# Varying an antibody Fv against a Campylobacter DNA binding domain

The surface this antibody covered was a patch of helices and loops on an excisionase family DNA binding domain from Campylobacter. It combined aromatic and aliphatic side chains with polar and charged ones.

Target sequence: MKIIKKLQKDGSFKEQTFYSVDEVAKMHSVTHTTVRLWISKGILKSIKLGKGYYMSKETILDFQKTDGLS

Starting Fv, heavy and light variable domains: VH: EVKLQESGPSLVKPSQTLSLTCSVTGDSVTRRPWSWIRQFPGNRLEYMGFVDTDGDTYYNPSLKSRISITRDTSKNQYYLDLNSVTTEDTAVYYCANSLLEYWGQGTTVTVSS VL: DIELTQSPATLSVTPGNSVSISCRASQSIASFLGKYMLFWYQQKSHESPRLLIKYASTLESGIPSRFSGSGSGTDFTLSINSVETEDLAVYFCQQVSDDPDTFGGGTKLEIK

Folding the sequences together gives this model.
């Protein structure tokens, strides 16, 4: 899990939580290969942080709330 | 509006390479993953593979090393190359995004001597 | 590979009656946050397939509400309430649970 502070327009900071592919796979009882497949197909959005791929908490919640990719 | 259009030869001889082009309008070829699907006589569908937004490719093992999917960002196109074709590769070939929400009209390719 | 077996292969129906089409998987279909990676398509003669149902049960935008999907695990169903003559087509299921994606063999719906 990584936490990044984003500067907001009003000068405050908002924390944004990111999970690795392995963390997402573990939390949802699927393989890391399965999560990577879904990222590669565009079902789940990710960002690259260094050498690793990460998914924001917001991305995971958005998938749950929508009928598909938003 | 996303539109996809397949183009290429309708007749290919056995042992040659089948080469098809998908022209994408209304979206960038780098903005989402893009795929090739084929439909054999008798309606059976086969997901051939896709290229993701990073340019990495994922191929159906049934096509082994015969398949290559590439893209050209300047033309907003992506391509299918299928090597060493046989009559069993006769099919309608579709381009589509990887989630199969947008499909081209399909192009019929016959492999015959 | 996950094999998808559709049944029946062909069915005939009088307009106004309802039908169900079965899709059975050789392995359990993965879900993520309650969404199963199973999709349904309609293909009319001389057309490309059209997406009907996403994630086993979510109706795609623009699809009539007489279409619905249900199921979990290895058993999935496409239902059409009050079939209309325009529903003449072949229907396919597809899994995106494991690579490669695979399709069912199709079910041809004929109108009496």
């Amino acid at each position: 899990m990584k936490i990044i502070k984003k500067l907001q327009k009003d000068g405050s900071f908002k924390e944004q939580t990111f999970y690795s592919v392995d963390e997402v796979a573990k939390m949802h009882s699927v393989t890391h290969t399965t999560v990577r497949l879904w990222i590669s197909k565009g079902i789940l959005k990710s960002i690259k942080l260094g050498k690793g791929y990460y998914m924001s908490k917001e991305t995971i919640l958005d998938f749950q709330k929508t009928d598909g990719l938003s | 509006e996303v539109k996809l259009q397949e183009s290429g030869p309708s007749l290919v001889k056995p042992s040659q390479t089948l080469s098809l082009t998908c022209s994408v309008t209304g979206d960038s070829v780098t903005r989402r993953p893009w795929s090739w699907i084929r439909q054999f006589p008798g309606n059976r569908l086969e997901y051939m593979g896709f290229v993701d937004t990073d340019g990495d490719t994922y191929y159906n093992p049934s096509l082994k090393s015969r398949i290559s999917i590439t893209r050209d960002t300047s033309k907003n196109q992506y391509y299918l190359d299928l090597n060493s074709v046989t009559t069993e590769d006769t099919a309608v070939y579709y381009c589509a995004n990887s989630l199969l929400e947008y499909w081209g009209q399909g192009t019929t390719v016959t492999v015959s001597s | 590979d996950i094999e998808l077996t559709q049944s029946p292969a062909t069915l005939s129906v009088t307009p106004g009656n309802s039908v169900s089409i079965s899709c059975r998987a050789s392995q359990s279909i993965a879900s993520f946050l309650g969404k199963y990676m199973l999709f349904w398509y309609q293909q009319k003669s001389h057309e490309s397939p059209r997406l009907l149902i996403k994630y086993a049960s979510t109706l795609e935008s623009g699809i009539p509400s007489r279409f619905s999907g249900s199921g979990s695990g290895t058993d999935f169903t496409l239902s059409i309430n009050s079939v209309e003559t325009e529903d003449l087509a072949v229907y396919f299921c597809q899994q995106v649970s494991d690579d490669p994606d695979t399709f069912g063999g199709g079910t041809k719906l004929e109108i009496k």

All structures and outcomes here were computed, not measured: each change in binding reflects how a model judged the predicted interface. Numbering runs sequentially along each chain, not by an antibody scheme. Antibody residues are marked heavy or light, and all others belong to the target.

At the start, heavy chain loops and light CDR-L3 gathered around target Ser40 and Lys41. Light CDR-L1 lay across His28, Trp38 and Phe63, while CDR-L2 reached Asp67. Each candidate was built on the best design so far, called the baseline, and compared with it.

## Heavy F50Y and light D99L

Heavy Phe50, in CDR-H2, rested against Leu37, Ser40 and Lys41, while light Asp99, in CDR-L3, only grazed Leu37. Replacing them with tyrosine and leucine left the ranking about the same, so the baseline stayed.

Heavy Tyr50 hydrogen bonded to Ser40 and light Leu99 packed against Leu37. However, heavy Tyr58 lost its own bond to Ser40 and heavy position 50 lost Leu37, so contacts seem to have been traded rather than added.

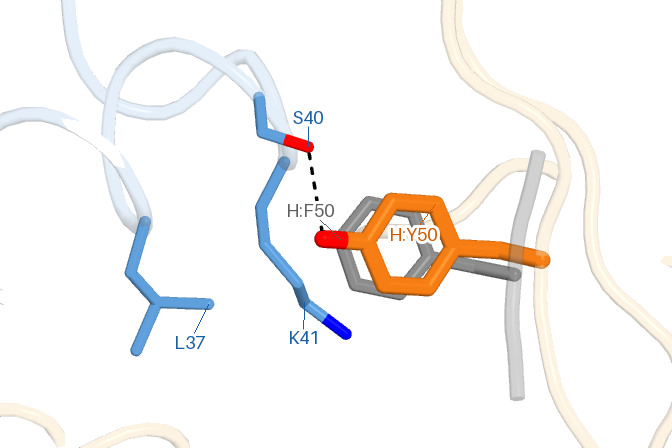
Heavy F50Y beside Leu37, Ser40 and Lys41, with the old side chain in gray, the new one in orange and target residues in blue. Here and below, any dashes link polar atoms that lie close in one sampled model; the text goes by what most predictions agree on, which may be fewer bonds.

## Light M37F, E60A and D101E

Light Met37, in CDR-L1, touched Trp38 and Ile43. Light Glu60 had no stable target contact, and light Asp101, in CDR-L3, formed a salt bridge with Lys41. The candidate came out ahead in the prediction, and all three changes entered the baseline.

Light Phe37 kept the methionine's partners and added Phe63, plausibly because a broad ring suits this aromatic patch. The longer light Glu101 kept the salt bridge and also packed along Lys41, while light Ala60 made no steady contact. Nearby, heavy Ser98 gained a backbone hydrogen bond to Lys41. No single change could be credited.

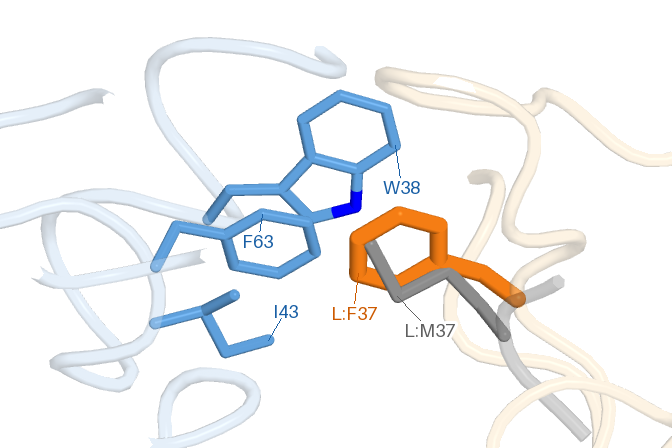
Light M37F with target Trp38, Ile43 and Phe63.

## Light S31K and D98E

Both positions lay at the rim: light Ser31 brushed Val30 and Trp38, and light Asp98 brushed Thr33, Thr34 and Leu37. Together the changes were predicted to strengthen binding, and both were carried forward.

Light Lys31 only skimmed His28 and Val30, and light Glu98 only skimmed Leu37. Light Leu33 regained a contact with His28 that the previous step had cost, but the contacts offered little explanation for the gain.

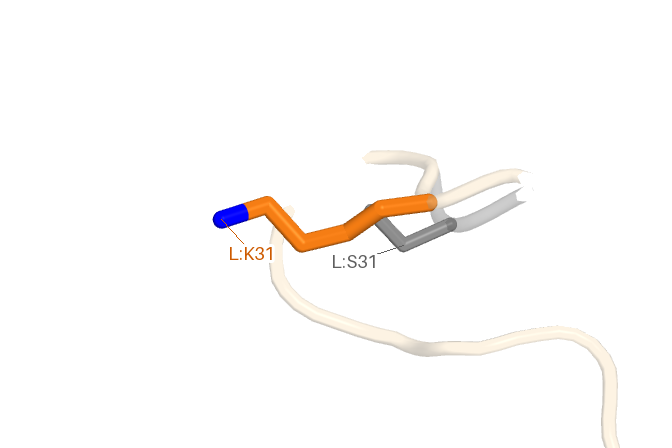
Light S31K, with no target residue close enough to be drawn.

## Heavy Y58D with light F37Y and Y55R

Heavy Tyr58 leaned on Ser40, and light Phe37 sat against Trp38, Ile43 and Phe63. Light Tyr55, in CDR-L2, packed against Phe63 and Asp67 and hydrogen bonded to the Asp67 backbone. This candidate ranked far worse and was dropped.

The model could not place the antibody with confidence, leaving no new contacts to read. Adding a hydroxyl to a greasy patch, or exchanging rings for charged groups, may have been costly.

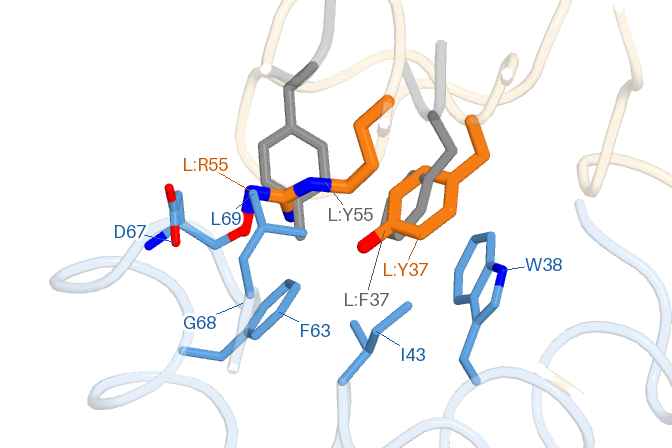
Light Y55R and F37Y among target residues including Trp38, Ile43, Phe63 and Asp67.

## Heavy S98A with light F32V and L33W

Heavy Ser98, in CDR-H3, was hydrogen bonded to Lys41. Light Phe32 spanned His28, Trp38, Leu44, Ile60 and Phe63, and light Leu33 shared His28, Ile60 and Phe63. The changes were predicted to weaken binding greatly and were not kept.

Light Val32 reached only His28 and Trp38, and the bulky light Trp33 spread into the vacated area. Heavy Ala98 lost the bond to the Lys41 backbone, as expected without a hydroxyl. A large ring at the neighboring position apparently could not make up for these losses.

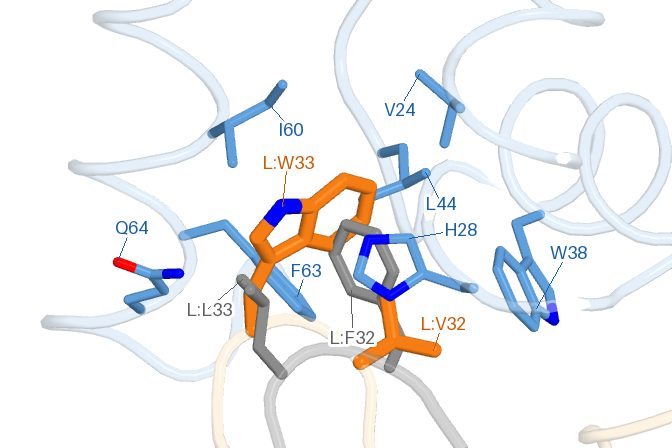
Light L33W and F32V near target residues including His28, Trp38, Leu44, Ile60 and Phe63.

## Heavy Y58I with light F37L and E101D

Heavy Tyr58 contacted Ser40, light Phe37 bridged Trp38, Ile43 and Phe63, and light Glu101 lay along Lys41 in a salt bridge. With all three replaced, the candidate fell far behind in the prediction.

Heavy Ile58 touched Leu37 instead. Light Leu37 missed Phe63, and light Asp101 kept the salt bridge without the packing. These light chain contacts resembled those of the starting design, which suggested that reach mattered at one or both positions.

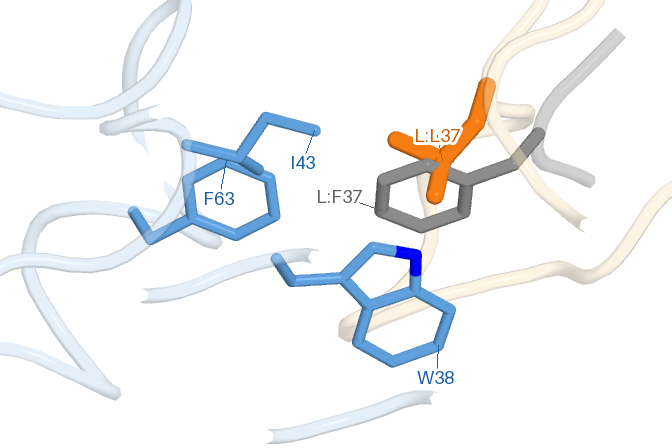
Light F37L with target Trp38, Ile43 and Phe63.

## Light K31R, L33I and F37L

Within CDR-L1, light Lys31 skimmed His28 and Val30, light Leu33 met His28, Ile60 and Phe63, and light Phe37 met Trp38, Ile43 and Phe63. The combination ranked far worse, and the baseline held.

The antibody shifted on the target. Light Ile33 moved to Gln64, Lys65 and Thr66, light Arg31 grazed Phe63, and light Leu37 again missed it. Heavy Pro33, Tyr47 and Phe50 all let go of Lys41. The loop's hydrophobic shape may therefore have helped position the whole Fv.

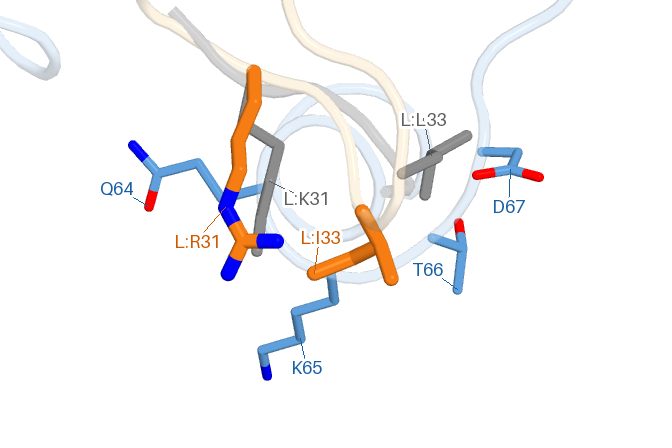
Light L33I and K31R near Gln64, Lys65, Thr66 and Asp67, with the old binder laid onto the new pose.

## Heavy R32S with light L33G and V96L

Heavy Arg32, in CDR-H1, hydrogen bonded to Ser70, and light Leu33 covered His28, Ile60 and Phe63. Light Val96, in CDR-L3, touched Lys41 and bonded to Trp38 through its own backbone. The prediction put this candidate behind the baseline.

Light Leu96 preserved the valine's contacts, but heavy Ser32 had no stable partner and light Gly33 merely brushed Phe63 and Gln64. Removing those longer side chains was the likelier cost.

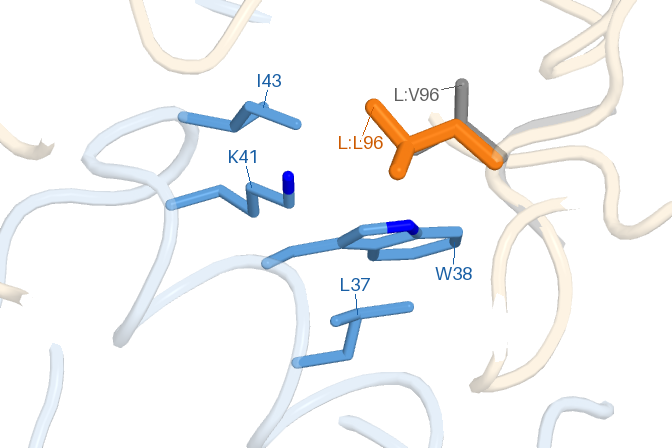
Light V96L with target Leu37, Trp38, Lys41 and Ile43.

## Heavy F50I and light V96I

Both residues flanked Lys41, with heavy Phe50 also touching Ser40 and light Val96 bonding to Trp38. Isoleucine at both positions was predicted to weaken binding, so neither was retained.

Light Ile96 kept its contacts and added Leu37, whereas heavy Ile50 lost Ser40. A branched side chain may have covered that spot less well than a flat ring.

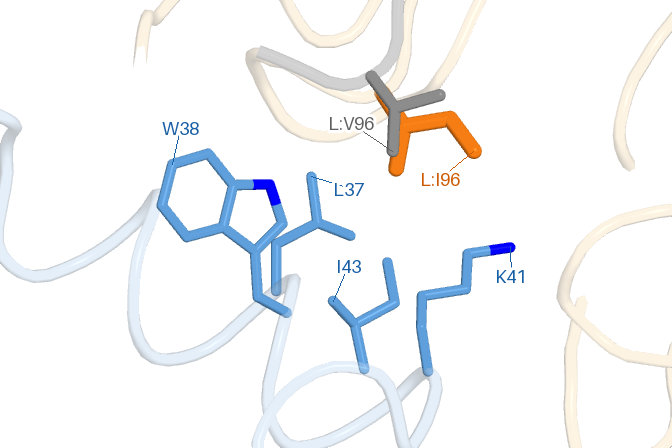
Light V96I beside target Leu37, Trp38, Lys41 and Ile43.

## Heavy Y58W and Y102R with light K54R

Heavy Tyr58 rested on Ser40, and heavy Tyr102 grazed Ser70. Light Lys54, a framework residue, formed a salt bridge with Asp67 and touched Leu69. The candidate ranked worse and was set aside.

Heavy Trp58 contacted Arg36 and Leu37 in place of Ser40, and heavy Arg102 found no steady partner. Light Arg54 kept Leu69 but lost the salt bridge, a possible cost: preserving a charge did not preserve its pairing.

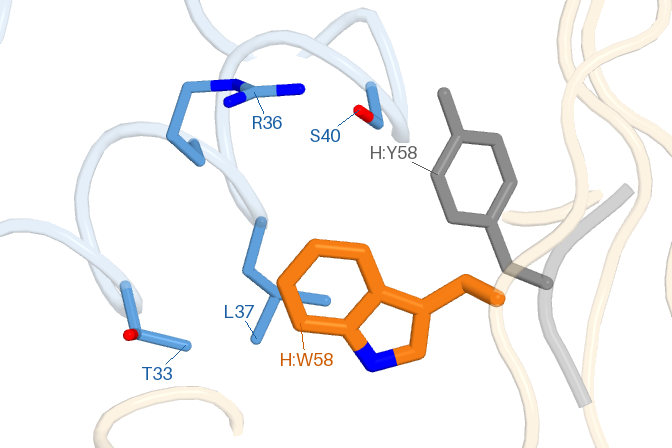
Heavy Y58W with target Thr33, Arg36, Leu37 and Ser40.

## Heavy Y102I with light F37V and S97P

Heavy Tyr102 was marginal, near Ser70. Light Phe37 lay against Trp38, Ile43 and Phe63, and the backbone of light Ser97 hydrogen bonded to Thr34. This candidate came out far behind in the prediction.

No reliable binding position emerged. Valine was probably too short to replace the ring, and proline, which restricts the backbone and lacks an amide hydrogen, may have disturbed CDR-L3.

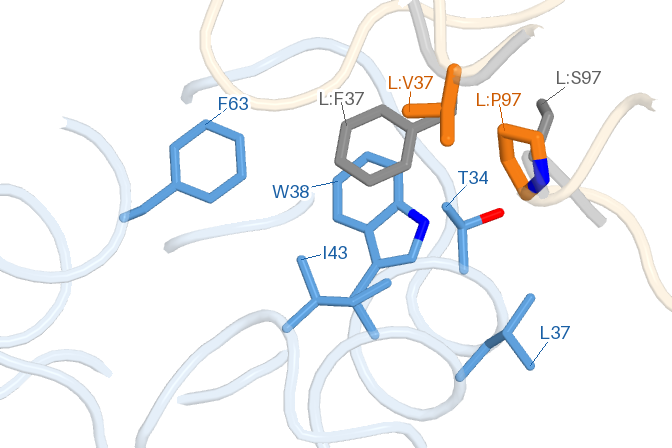
Light F37V and S97P near Thr34, Leu37, Trp38, Ile43 and Phe63, with the variant laid onto the earlier design's pose.

## Heavy P33S with light K31N and Y55N

Heavy Pro33 pressed against Lys41, light Lys31 skimmed His28 and Val30, and light Tyr55 engaged Phe63 and Asp67. Predicted binding weakened sharply, and the baseline was unchanged.

Heavy Ser33 bonded to the Ser40 backbone instead, and light Asn31 stayed peripheral. Light Asn55 kept the bond to the Asp67 backbone but lost the ring's packing. Small polar groups seemed unable to replace the lost nonpolar surface.

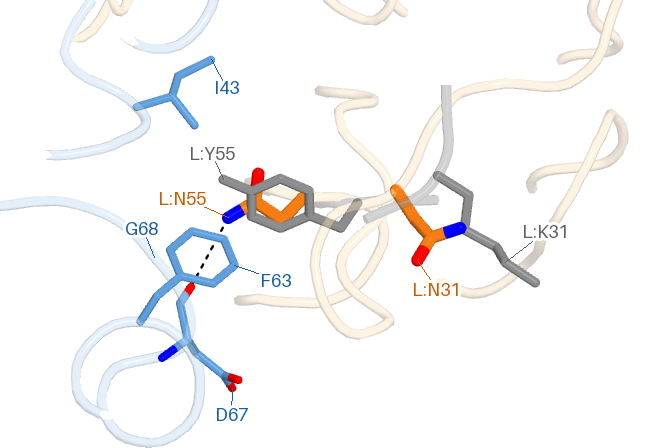
Light Y55N and K31N with target Ile43, Phe63, Asp67 and Gly68.

## Heavy L99W with light K35N and Y55L

Heavy Leu99, in CDR-H3, nestled against Ile43 and Leu69. Light Lys35 and Tyr55 both touched Phe63, the lysine pairing with the Asp67 charge and the tyrosine bonding to its backbone. The candidate ranked far worse and was discarded.

Its modelled placement was too uncertain to interpret. Tryptophan may have crowded the site, while the light chain changes removed a charge and a hydroxyl facing Asp67.

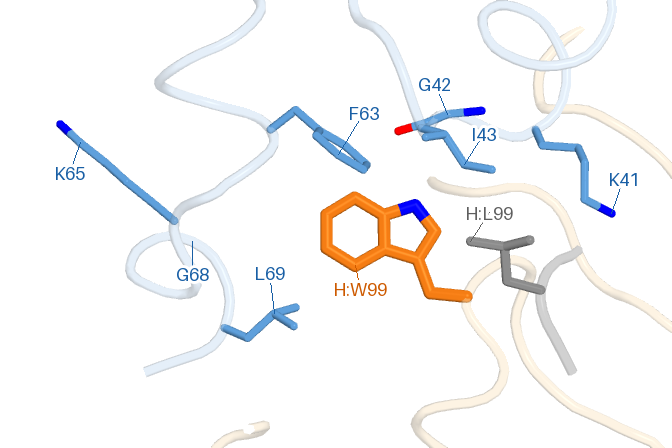
Heavy L99W among target residues including Lys41, Ile43, Phe63 and Leu69.

## Heavy P33L with light A30N and F32L

Heavy Pro33 touched Lys41, light Ala30 touched Trp38, and light Phe32 filled the patch running from His28 and Trp38 to Phe63. These changes left the candidate far behind in the prediction.

Again the model settled on no dependable arrangement. As with valine earlier, loss of the ring at light position 32 was a suspect, though the other changes could also have distorted their loops.

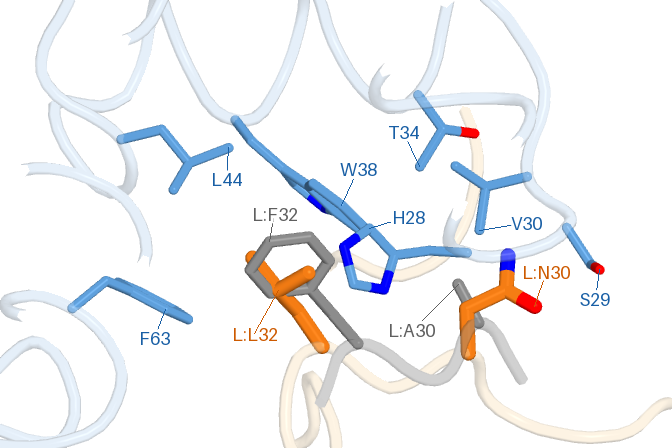
Light F32L and A30N near target residues including His28, Trp38, Leu44 and Phe63.

## Heavy Y58R and light V96I

Heavy Tyr58 lay on Ser40, while light Val96 contacted Trp38 and Lys41. The ranking hardly moved, so the baseline remained.

Heavy Arg58 kept Ser40 and added Leu37, perhaps offset by its closeness to the like-charged Arg36. Light Ile96 preserved the valine's contacts. Its apparent tolerance here hinted that heavy F50I had caused the earlier decline.

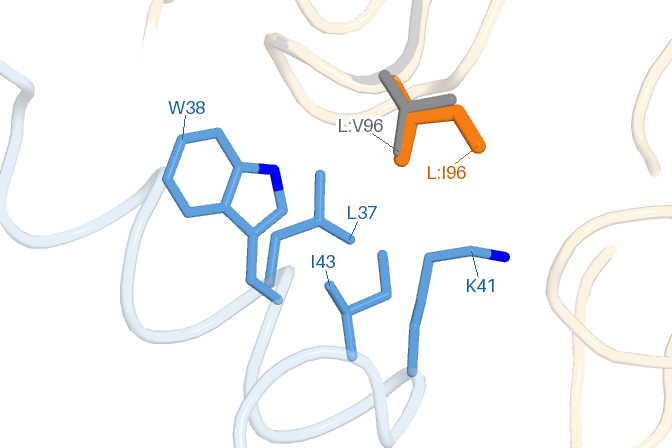
Light V96I near target Leu37, Trp38, Lys41 and Ile43.

## The resulting design

The best design carried light S31K, M37F, E60A, D98E and D101E, with the heavy chain unchanged. It ranked far better than the start, although its predicted interface was only moderately confident.

Final sequence: VH: EVKLQESGPSLVKPSQTLSLTCSVTGDSVTRRPWSWIRQFPGNRLEYMGFVDTDGDTYYNPSLKSRISITRDTSKNQYYLDLNSVTTEDTAVYYCANSLLEYWGQGTTVTVSS VL: DIELTQSPATLSVTPGNSVSISCRASQSIAKFLGKYFLFWYQQKSHESPRLLIKYASTLASGIPSRFSGSGSGTDFTLSINSVETEDLAVYFCQQVSEDPETFGGGTKLEIK

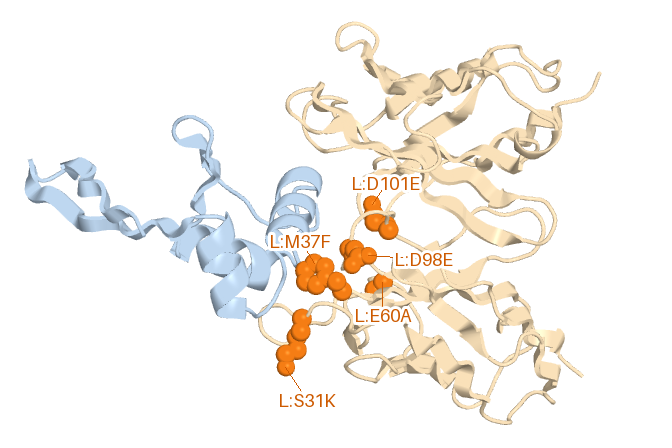
The final complex, with the target in pale blue, the binder in pale orange and side chains that differ from the start as orange spheres.

## What this target wants from a binder

The predictions favored close hydrophobic coverage of Trp38, Ile43 and Phe63 and their neighbors, supplied by phenylalanines at light positions 32 and 37, leucine at light 33 and tyrosine at light 55. They also favored enclosing Lys41 with both chains: heavy Pro33, an aromatic ring at heavy 50 and light Val96 for packing, heavy Tyr47 and Ser98 for hydrogen bonds, and light Glu101 for charge and reach. Light Lys35 and Lys54 complemented Asp67, while heavy Leu99 covered Ile43 and Leu69.

Heavy positions 50 and 58 and light positions 96 and 99 allowed some substitution without predicted gain. The predictions argued against shrinking the central rings, adding polar groups to the hydrophobic patch, or giving up the pairings with Asp67. Because changes always came in groups, these preferences remain inferences about individual positions.